# Fitting a minibinder to the KH-like domain of Der

A binder that lies across an exposed β-sheet has a mixed chemical problem to solve. It must cover nonpolar side chains while accommodating the charges and backbone groups around them, which are costly to pull away from water. Here the sheet belongs to the KH-like domain of the GTPase Der from Desulfosudis oleivorans, and the binder is a helical protein of 77 residues.

Target sequence: FNIKTGELNNIFERATRSKEPPFHKGRRLKFNYAVQVATGPPTFICFVNFPSGVHFSYKRYLINAIRRETGLDKTPIRLFFREKP

Starting binder: QRPLTKLERALRLFNLLSARLRKILGRIISGKEIEERAAAALVEYQQNGGIVSDDPEERERALQLLTAKVVRAVAAQ

Computed backbone of the complex, before any changes:
Amino acid sequence: FNIKTGELNNIFERATRSKEPPFHKGRRLKFNYAVQVATGPPTFICFVNFPSGVHFSYKRYLINAIRRETGLDKTPIRLFFREKP
Amino acid sequence: QRPLTKLERALRLFNLLSARLRKILGRIISGKEIEERAAAALVEYQQNGGIVSDDPEERERALQLLTAKVVRAVAAQ
């Protein structure tokens, strides 16, 4: 499975707009952009302003959003969060 | 001692490739474009049967190949 970076970012933009991440330590999480780095299993990195602020439940929400938009219903998906360089 | 998973090897290679490209292309293209190009090159490498190895020599060979490929692509634009 391989997705174009623009399409991946559209998925993340729609998902974060539909359900905003909670505030963490008085800060709103900002999702800058995402990339795919592997195919078996599909693996994505999402660059955010502070990765420690992404709760497990919100990570699951984002993974489910990817599944809905791509049809990856039964495959493992790996999603990681990093600070923007 | 403990072998890296396939996932951990891919993330390491992505980080190393991104860092190398930033040194070469950081004054030419944005950090976002560097990471997008590094990720795309890494996915293409894996899809074409490229091995993401934990062996330092094999990893360095992959880094050199991928670095040259991205630099050529940027220079051609």

All structures and binding outcomes here come from computation, and none is measured.

In the starting model, binder helix 1 sets L7, L11 and F14 against a surface that includes target V35, V37, I45, F47 and F80. Helix 2 runs from target Y33 across V37 to the loop at T39. Each step mutates the baseline, meaning the best design so far, and is judged against it. Mutations always refer to the binder.

## Step 1: E35H

By prediction, E35H appears to boost binding. On helix 2, glutamate and histidine both hydrogen-bond to target Y33 and rest against Y33, F47 and P85. A largely neutral ring may suit these nonpolar neighbours better than a carboxylate does. Although binder R22 loses its contact with target P85, H35 enters the baseline.

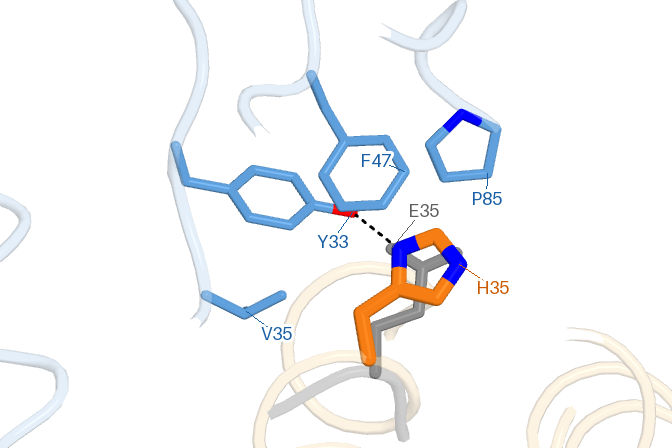
E35H beside target Y33, F47 and P85, with the old side chain in gray, the new one in orange and target residues in blue. In every panel, a dashed line is a polar contact in that particular model; the description keeps to bonds found in a majority of the models.

## Step 2: K32R

The K32R mutation raises predicted affinity for the target. Either residue lies against target Y33 from helix 2, so the contacts alone do not explain the gain. Arginine keeps the positive charge but spreads it over a flat group, which may lie better on an aromatic ring. R32 is carried forward.

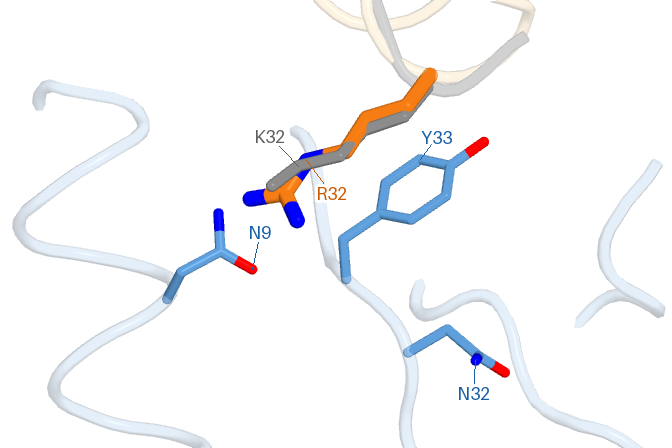
K32R with target N9, N32 and Y33.

## Step 3: L7S and Q46M

In the L7S and Q46M variant, modelled recognition of the target is better. On helix 1, serine gives up leucine's contact with target F80, stays against T43 and R78, and adds a hydrogen bond to T43. On helix 2, methionine still touches target A38 but loses glutamine's bond to the V37 backbone. Binder V43 also trades target T39 for A38.

Both mutations join the baseline, though neither can be credited alone: a gain at one site can hide a cost at another.

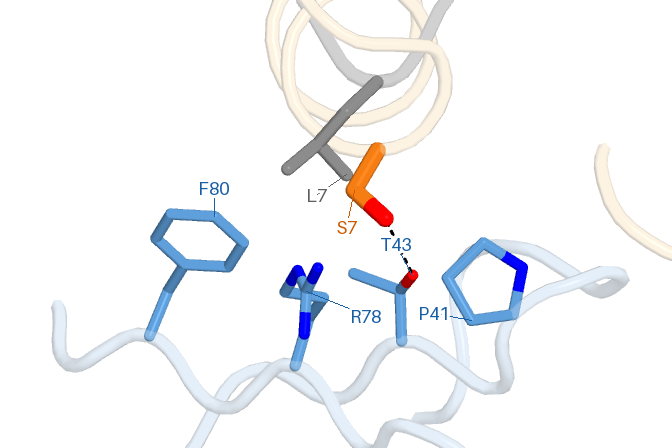
L7S among target P41, T43, R78 and F80.

## Step 4: H35L and Q47T

In the calculations, H35L with Q47T appears to compromise binding severely. Leucine still meets target F47 and P85 but loses Y33, hydrogen bond included, and binder F14 parts from target V35 and F47. T47 gains a hydrogen bond to target N2. Disruption around the aromatic residues is a plausible cause, though the mutations are not separated. The baseline stays.

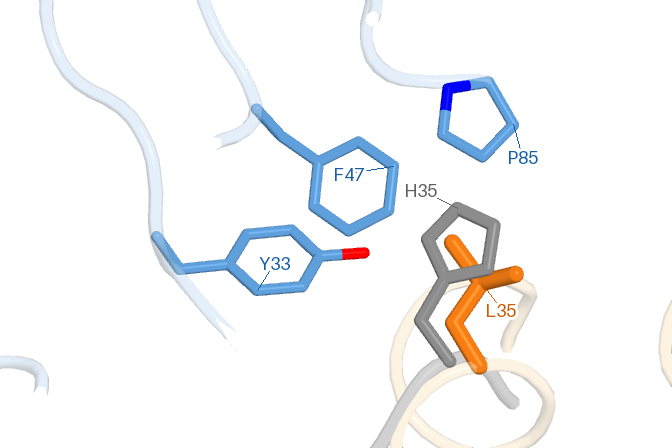
H35L with target Y33, F47 and P85.

## Step 5: S7A and L42F

The S7A and L42F mutations sharply reduce predicted affinity. The variant cannot be placed reliably on the target, so its contacts are unknown. Alanine lacks the hydroxyl that bonds to target T43, and phenylalanine may be too bulky where L42, on helix 2, meets target V37. Neither is kept.

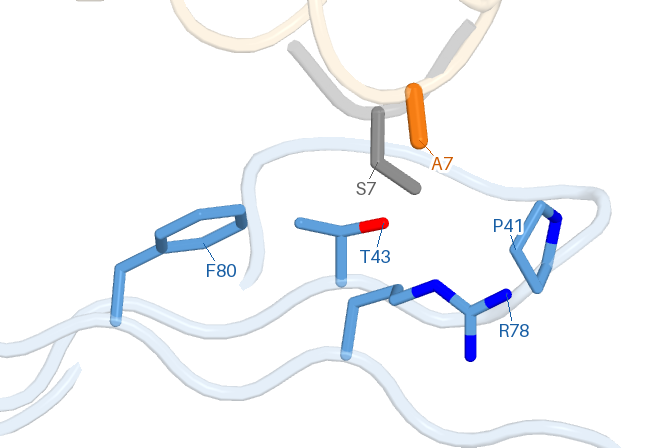
S7A superimposed on the baseline pose, near target T43, R78 and F80.

## Step 6: A10S

In the A10S variant, computed recognition is essentially unchanged. Alanine on helix 1 only grazes target V37 and A38, whereas serine hydrogen-bonds to the V37 backbone. The new bond may merely repay the cost of taking a hydroxyl out of water. The baseline keeps A10.

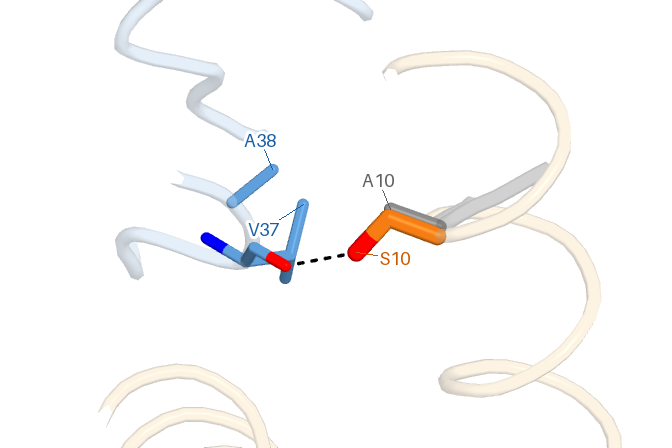
A10S next to target V37 and A38.

## Step 7: N15W

As modelled, N15W appears to be neutral. Asparagine on helix 1 scarcely reaches target R82, while tryptophan lies against I45, F47 and R82. Binder V43 and Q47 also engage target N2. The added contacts do not explain the flat result, a reminder that touching more surface need not help. N15 stays.

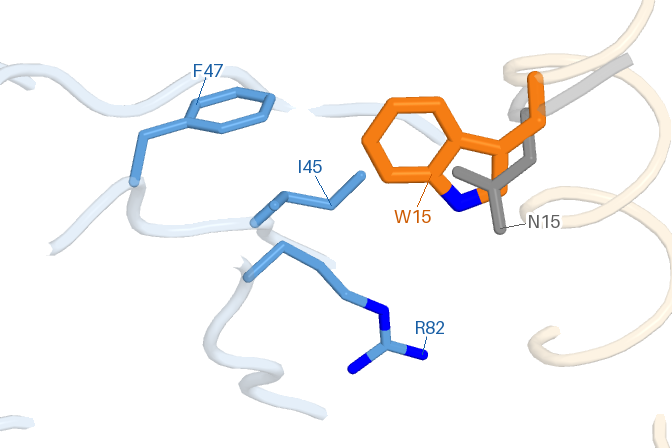
N15W with target I45, F47 and R82.

## Step 8: K6T and Q47H

The K6T and Q47H mutations compromise predicted affinity. Lysine on helix 1 hydrogen-bonds to the backbone of target G40, which the shorter threonine only brushes. Histidine makes no stable contact in place of glutamine's faint ones with target N2 and T39. The lost backbone bond seems the likelier cause, but it is not isolated. Both mutations are dropped.

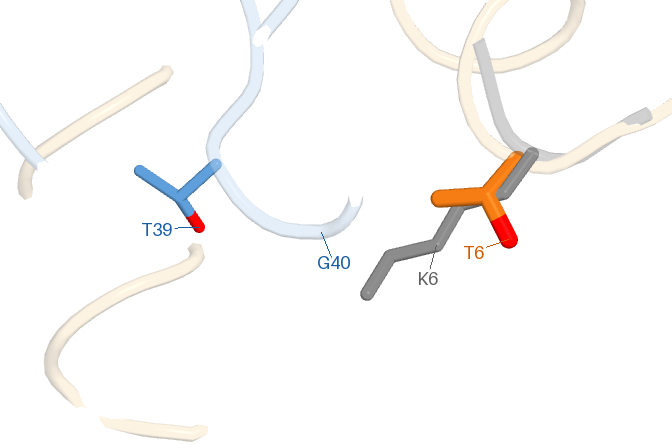
K6T beside target T39 and G40.

## Step 9: Q47N

In the Q47N variant, predicted recognition is intact, at about the baseline level. Both amides, long and short, only skim target N2 and T39, suggesting that this helix 2 position contributes little. Q47 is retained.

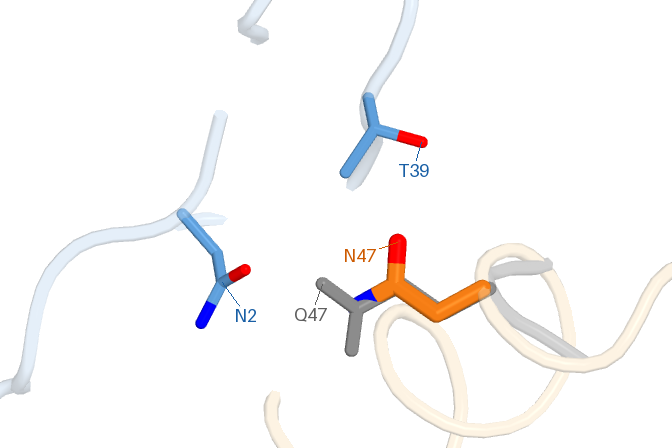
Q47N near target N2 and T39.

## Step 10: R32M and L42F

By prediction, R32M with L42F appears to weaken binding greatly. In the baseline, R32 covers target Y33 and L42 covers target V37, but the variant yields no trustworthy bound arrangement to compare. L42F has now featured in two large losses, each time with a partner, so its own share is uncertain. The baseline is unchanged.

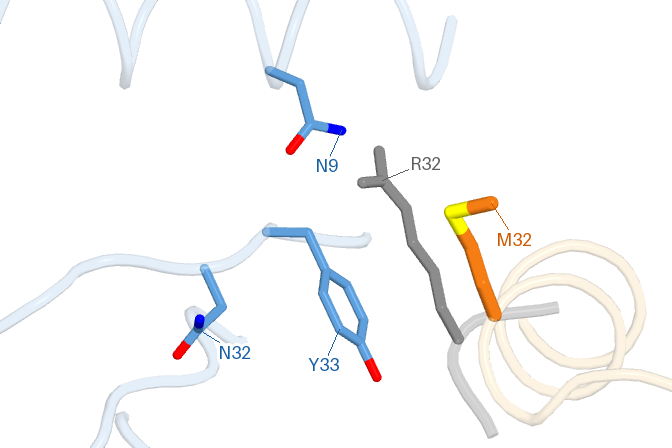
R32M superimposed on the baseline pose, with target N9, N32 and Y33.

## Step 11: R32M

The R32M mutation alone severely compromises computed affinity. Again the binder's placement is uncertain, so a large loss does not require L42F. Methionine is long and flexible like lysine and arginine but uncharged, which suggests that a cation beside the ring of target Y33 matters more than length. R32 stays.

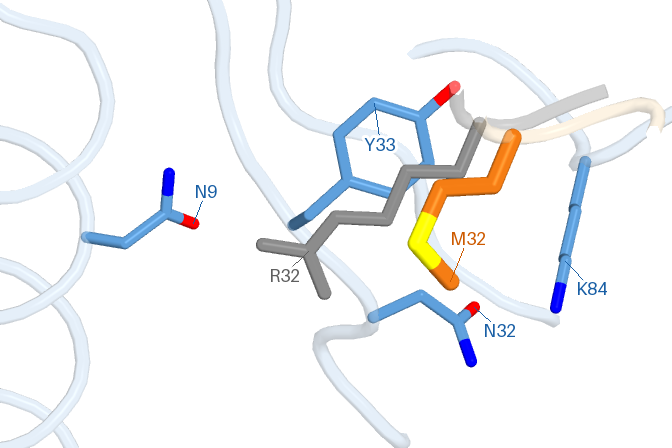
R32M with target N9, N32, Y33 and K84.

## Step 12: F14Y and H35I

In the F14Y and H35I variant, modelled recognition is far poorer. F14, on helix 1, spans target V35, V37, I45 and F47, whereas tyrosine holds only V37 and I45. Isoleucine touches target Y33, V35 and F47 but loses P85 and the hydrogen bond to Y33. Binder E36 also leaves target T5. Either mutation could be responsible, and neither is adopted.

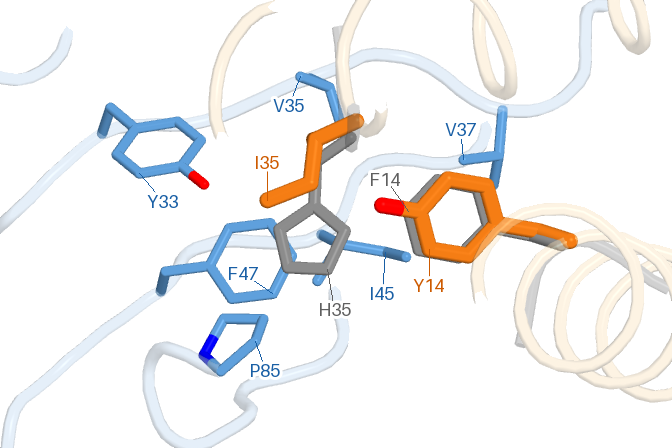
H35I and F14Y against target Y33, V35, V37, I45, F47 and P85.

## Step 13: K6E and R32K

In the calculations, K6E with R32K appears to compromise binding. Glutamate cannot donate lysine's hydrogen bond to the backbone of target G40 and hardly reaches that residue. K32 still rests on target Y33, while binder V43 loses target A38. Step 2 already favors arginine over lysine, so the cost of K6E itself is unclear. The baseline keeps K6 and R32.

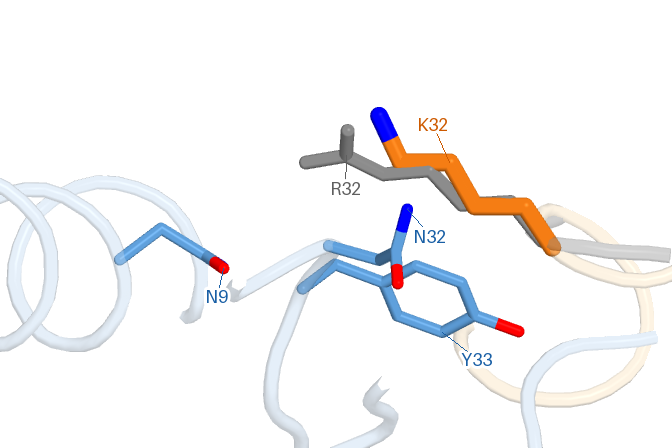
R32K beside target N9, N32 and Y33.

## Step 14: F14I

The F14I mutation greatly lowers predicted affinity. No dependable model of the complex emerges. Isoleucine is hydrophobic but shorter and branched near the backbone, so it probably cannot bridge target V35, V37, I45 and F47 as the flat phenyl ring does. F14 remains.

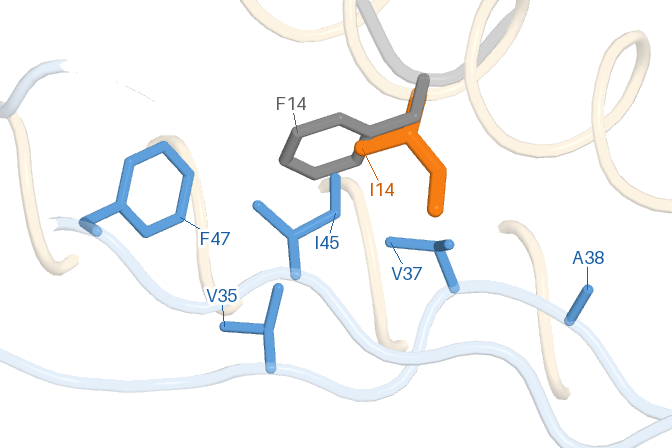
F14I superimposed on the baseline pose, over target V35, V37, I45 and F47.

## Step 15: L42R

In the L42R variant, recognition is expected to be far poorer. Leucine sits against target V37, while arginine's contacts cannot be read because the binder has no reliable placement. Arginine here and phenylalanine in the earlier pairs are both larger than leucine, so space may be tight, and burying a charge would add to the cost. L42 is kept.

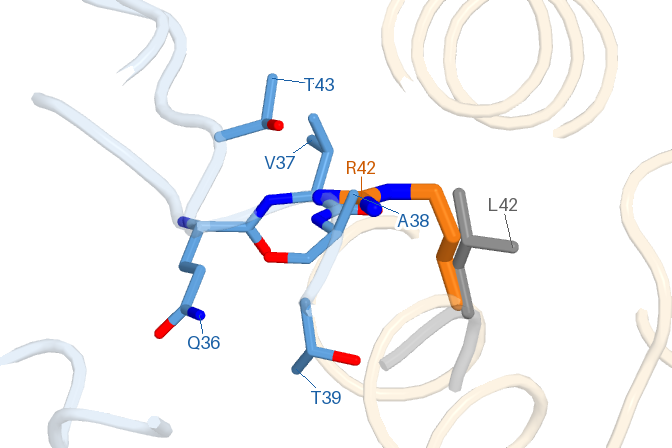
L42R superimposed on the baseline pose, near target Q36, V37, A38 and T43.

## Step 16: V43N and Q47S

As modelled, V43N with Q47S appears to be neutral. On helix 2, asparagine replaces valine's packing against target Q36, V37 and A38 with a hydrogen bond to the Q36 backbone. Serine loses glutamine's marginal contacts, and binder K6 gains a bond to the backbone of target T39. These exchanges may roughly cancel, and the baseline stands.

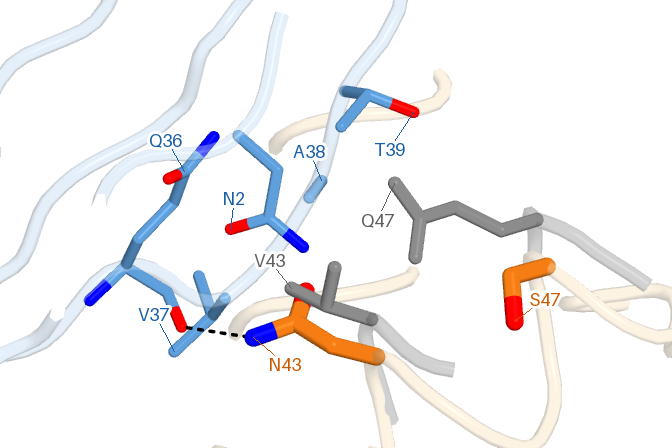
V43N and Q47S with target N2, Q36, V37, A38 and T39.

## Step 17: F14Y

The F14Y mutation alone sharply compromises predicted affinity. As in step 12, tyrosine keeps target V37 and I45 but loses V35 and F47, this time with binder H35 present. The added hydroxyl probably fits poorly in this nonpolar patch and displaces the ring. Together with F14I, this suggests that both shape and nonpolar character matter. F14 stays.

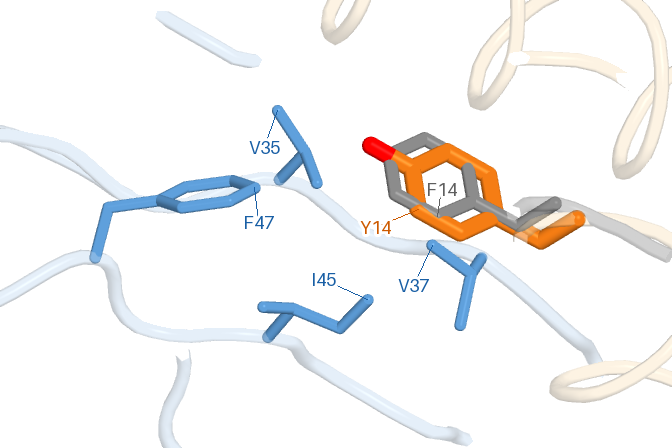
F14Y over target V35, V37, I45 and F47.

## Step 18: N15E and M46Q

In the N15E and M46Q variant, computed recognition is better. Glutamate turns a glancing contact with target R82 into a salt bridge. Glutamine, the starting residue at position 46, keeps methionine's contact with target A38 and hydrogen-bonds to the backbone of V37 and T39. Elsewhere, binder S7 reaches target F80 and binder R22 regains target P85, while binder V43 loses target A38.

Both mutations supply matched polar partners, and either or both may account for the gain. They enter the baseline together.

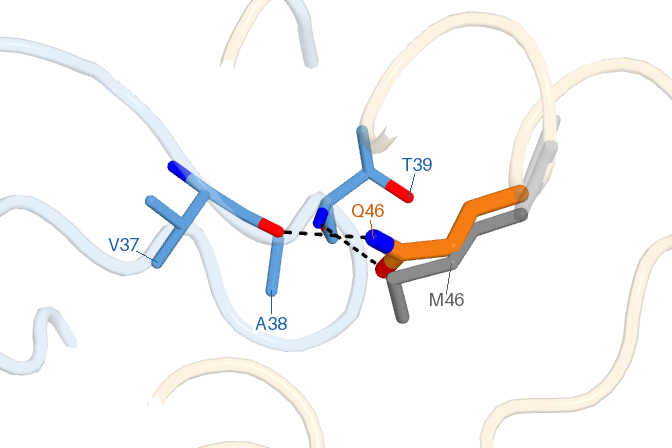
M46Q beside target V37, A38 and T39.

## Step 19: R32W and Q46W

By prediction, R32W with Q46W appears to compromise binding heavily. W32 still lies on target Y33 but carries no charge. W46 touches target A38 and G40 without glutamine's backbone bonds, and binder Q47 settles against target T39. Bulk seems a poor substitute for these polar interactions, although the loss cannot be divided between the sites. Neither mutation is kept.

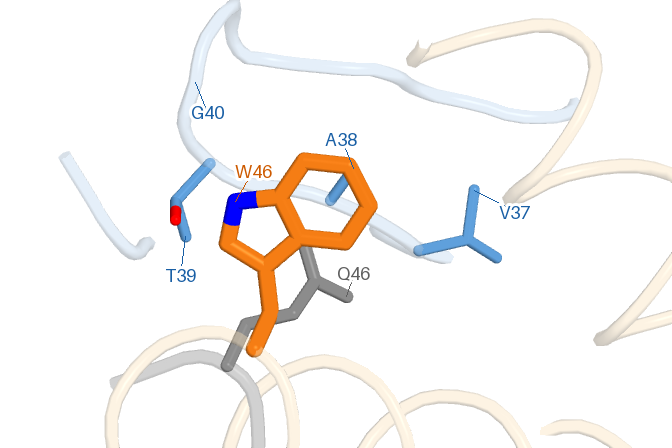
Q46W with target V37, A38, T39 and G40.

## The resulting design

The best design overall is the baseline from step 18, which is predicted to bind far better than the start and has a confidently modelled interface. It carries L7S, N15E, K32R and E35H, with position 46 back at glutamine.

Final binder: QRPLTKSERALRLFELLSARLRKILGRIISGREIHERAAAALVEYQQNGGIVSDDPEERERALQLLTAKVVRAVAAQ

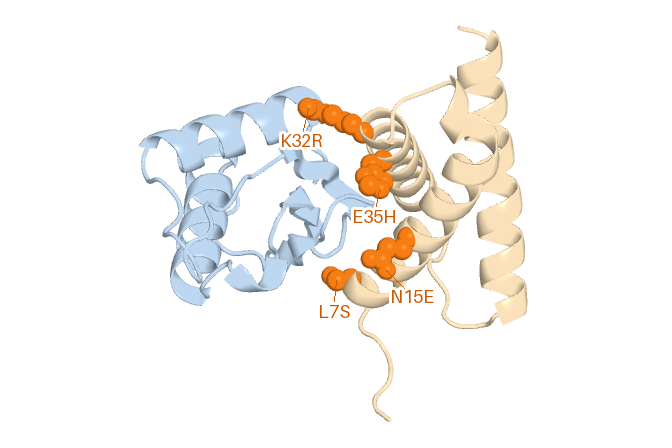
The whole final complex, with the target in pale blue, the binder in pale orange and side chains that differ from the start as orange spheres.

## What this target wants from a binder

The predictions favor a closely fitted nonpolar centre. Binder position 14 calls for phenylalanine over target V35, V37, I45 and F47, and position 42 for leucine against target V37. Binder L11 and A39 add packing but are never varied. Around target Y33, the models prefer arginine at binder position 32 and histidine, which both packs and hydrogen-bonds, at position 35.

Around that centre, the favored design pairs polar groups: binder S7 with target T43, binder E15 with target R82, and binder Q46 with the target backbone at V37 and T39. It also retains binder K6. The support for these choices comes from paired mutations, so it is less direct. Binder positions 10, 43 and 47 accept some small polar replacements without predicted gain.

The predictions argue against adding a hydroxyl to binder F14 or replacing its ring, removing the charge at position 32, and putting a larger or charged residue at position 42. Aliphatic residues at position 35 also look unfavorable, though they appear only in pairs. An extra contact alone is not enough, and the models favor side chains that match their target neighbours in size, shape and polarity.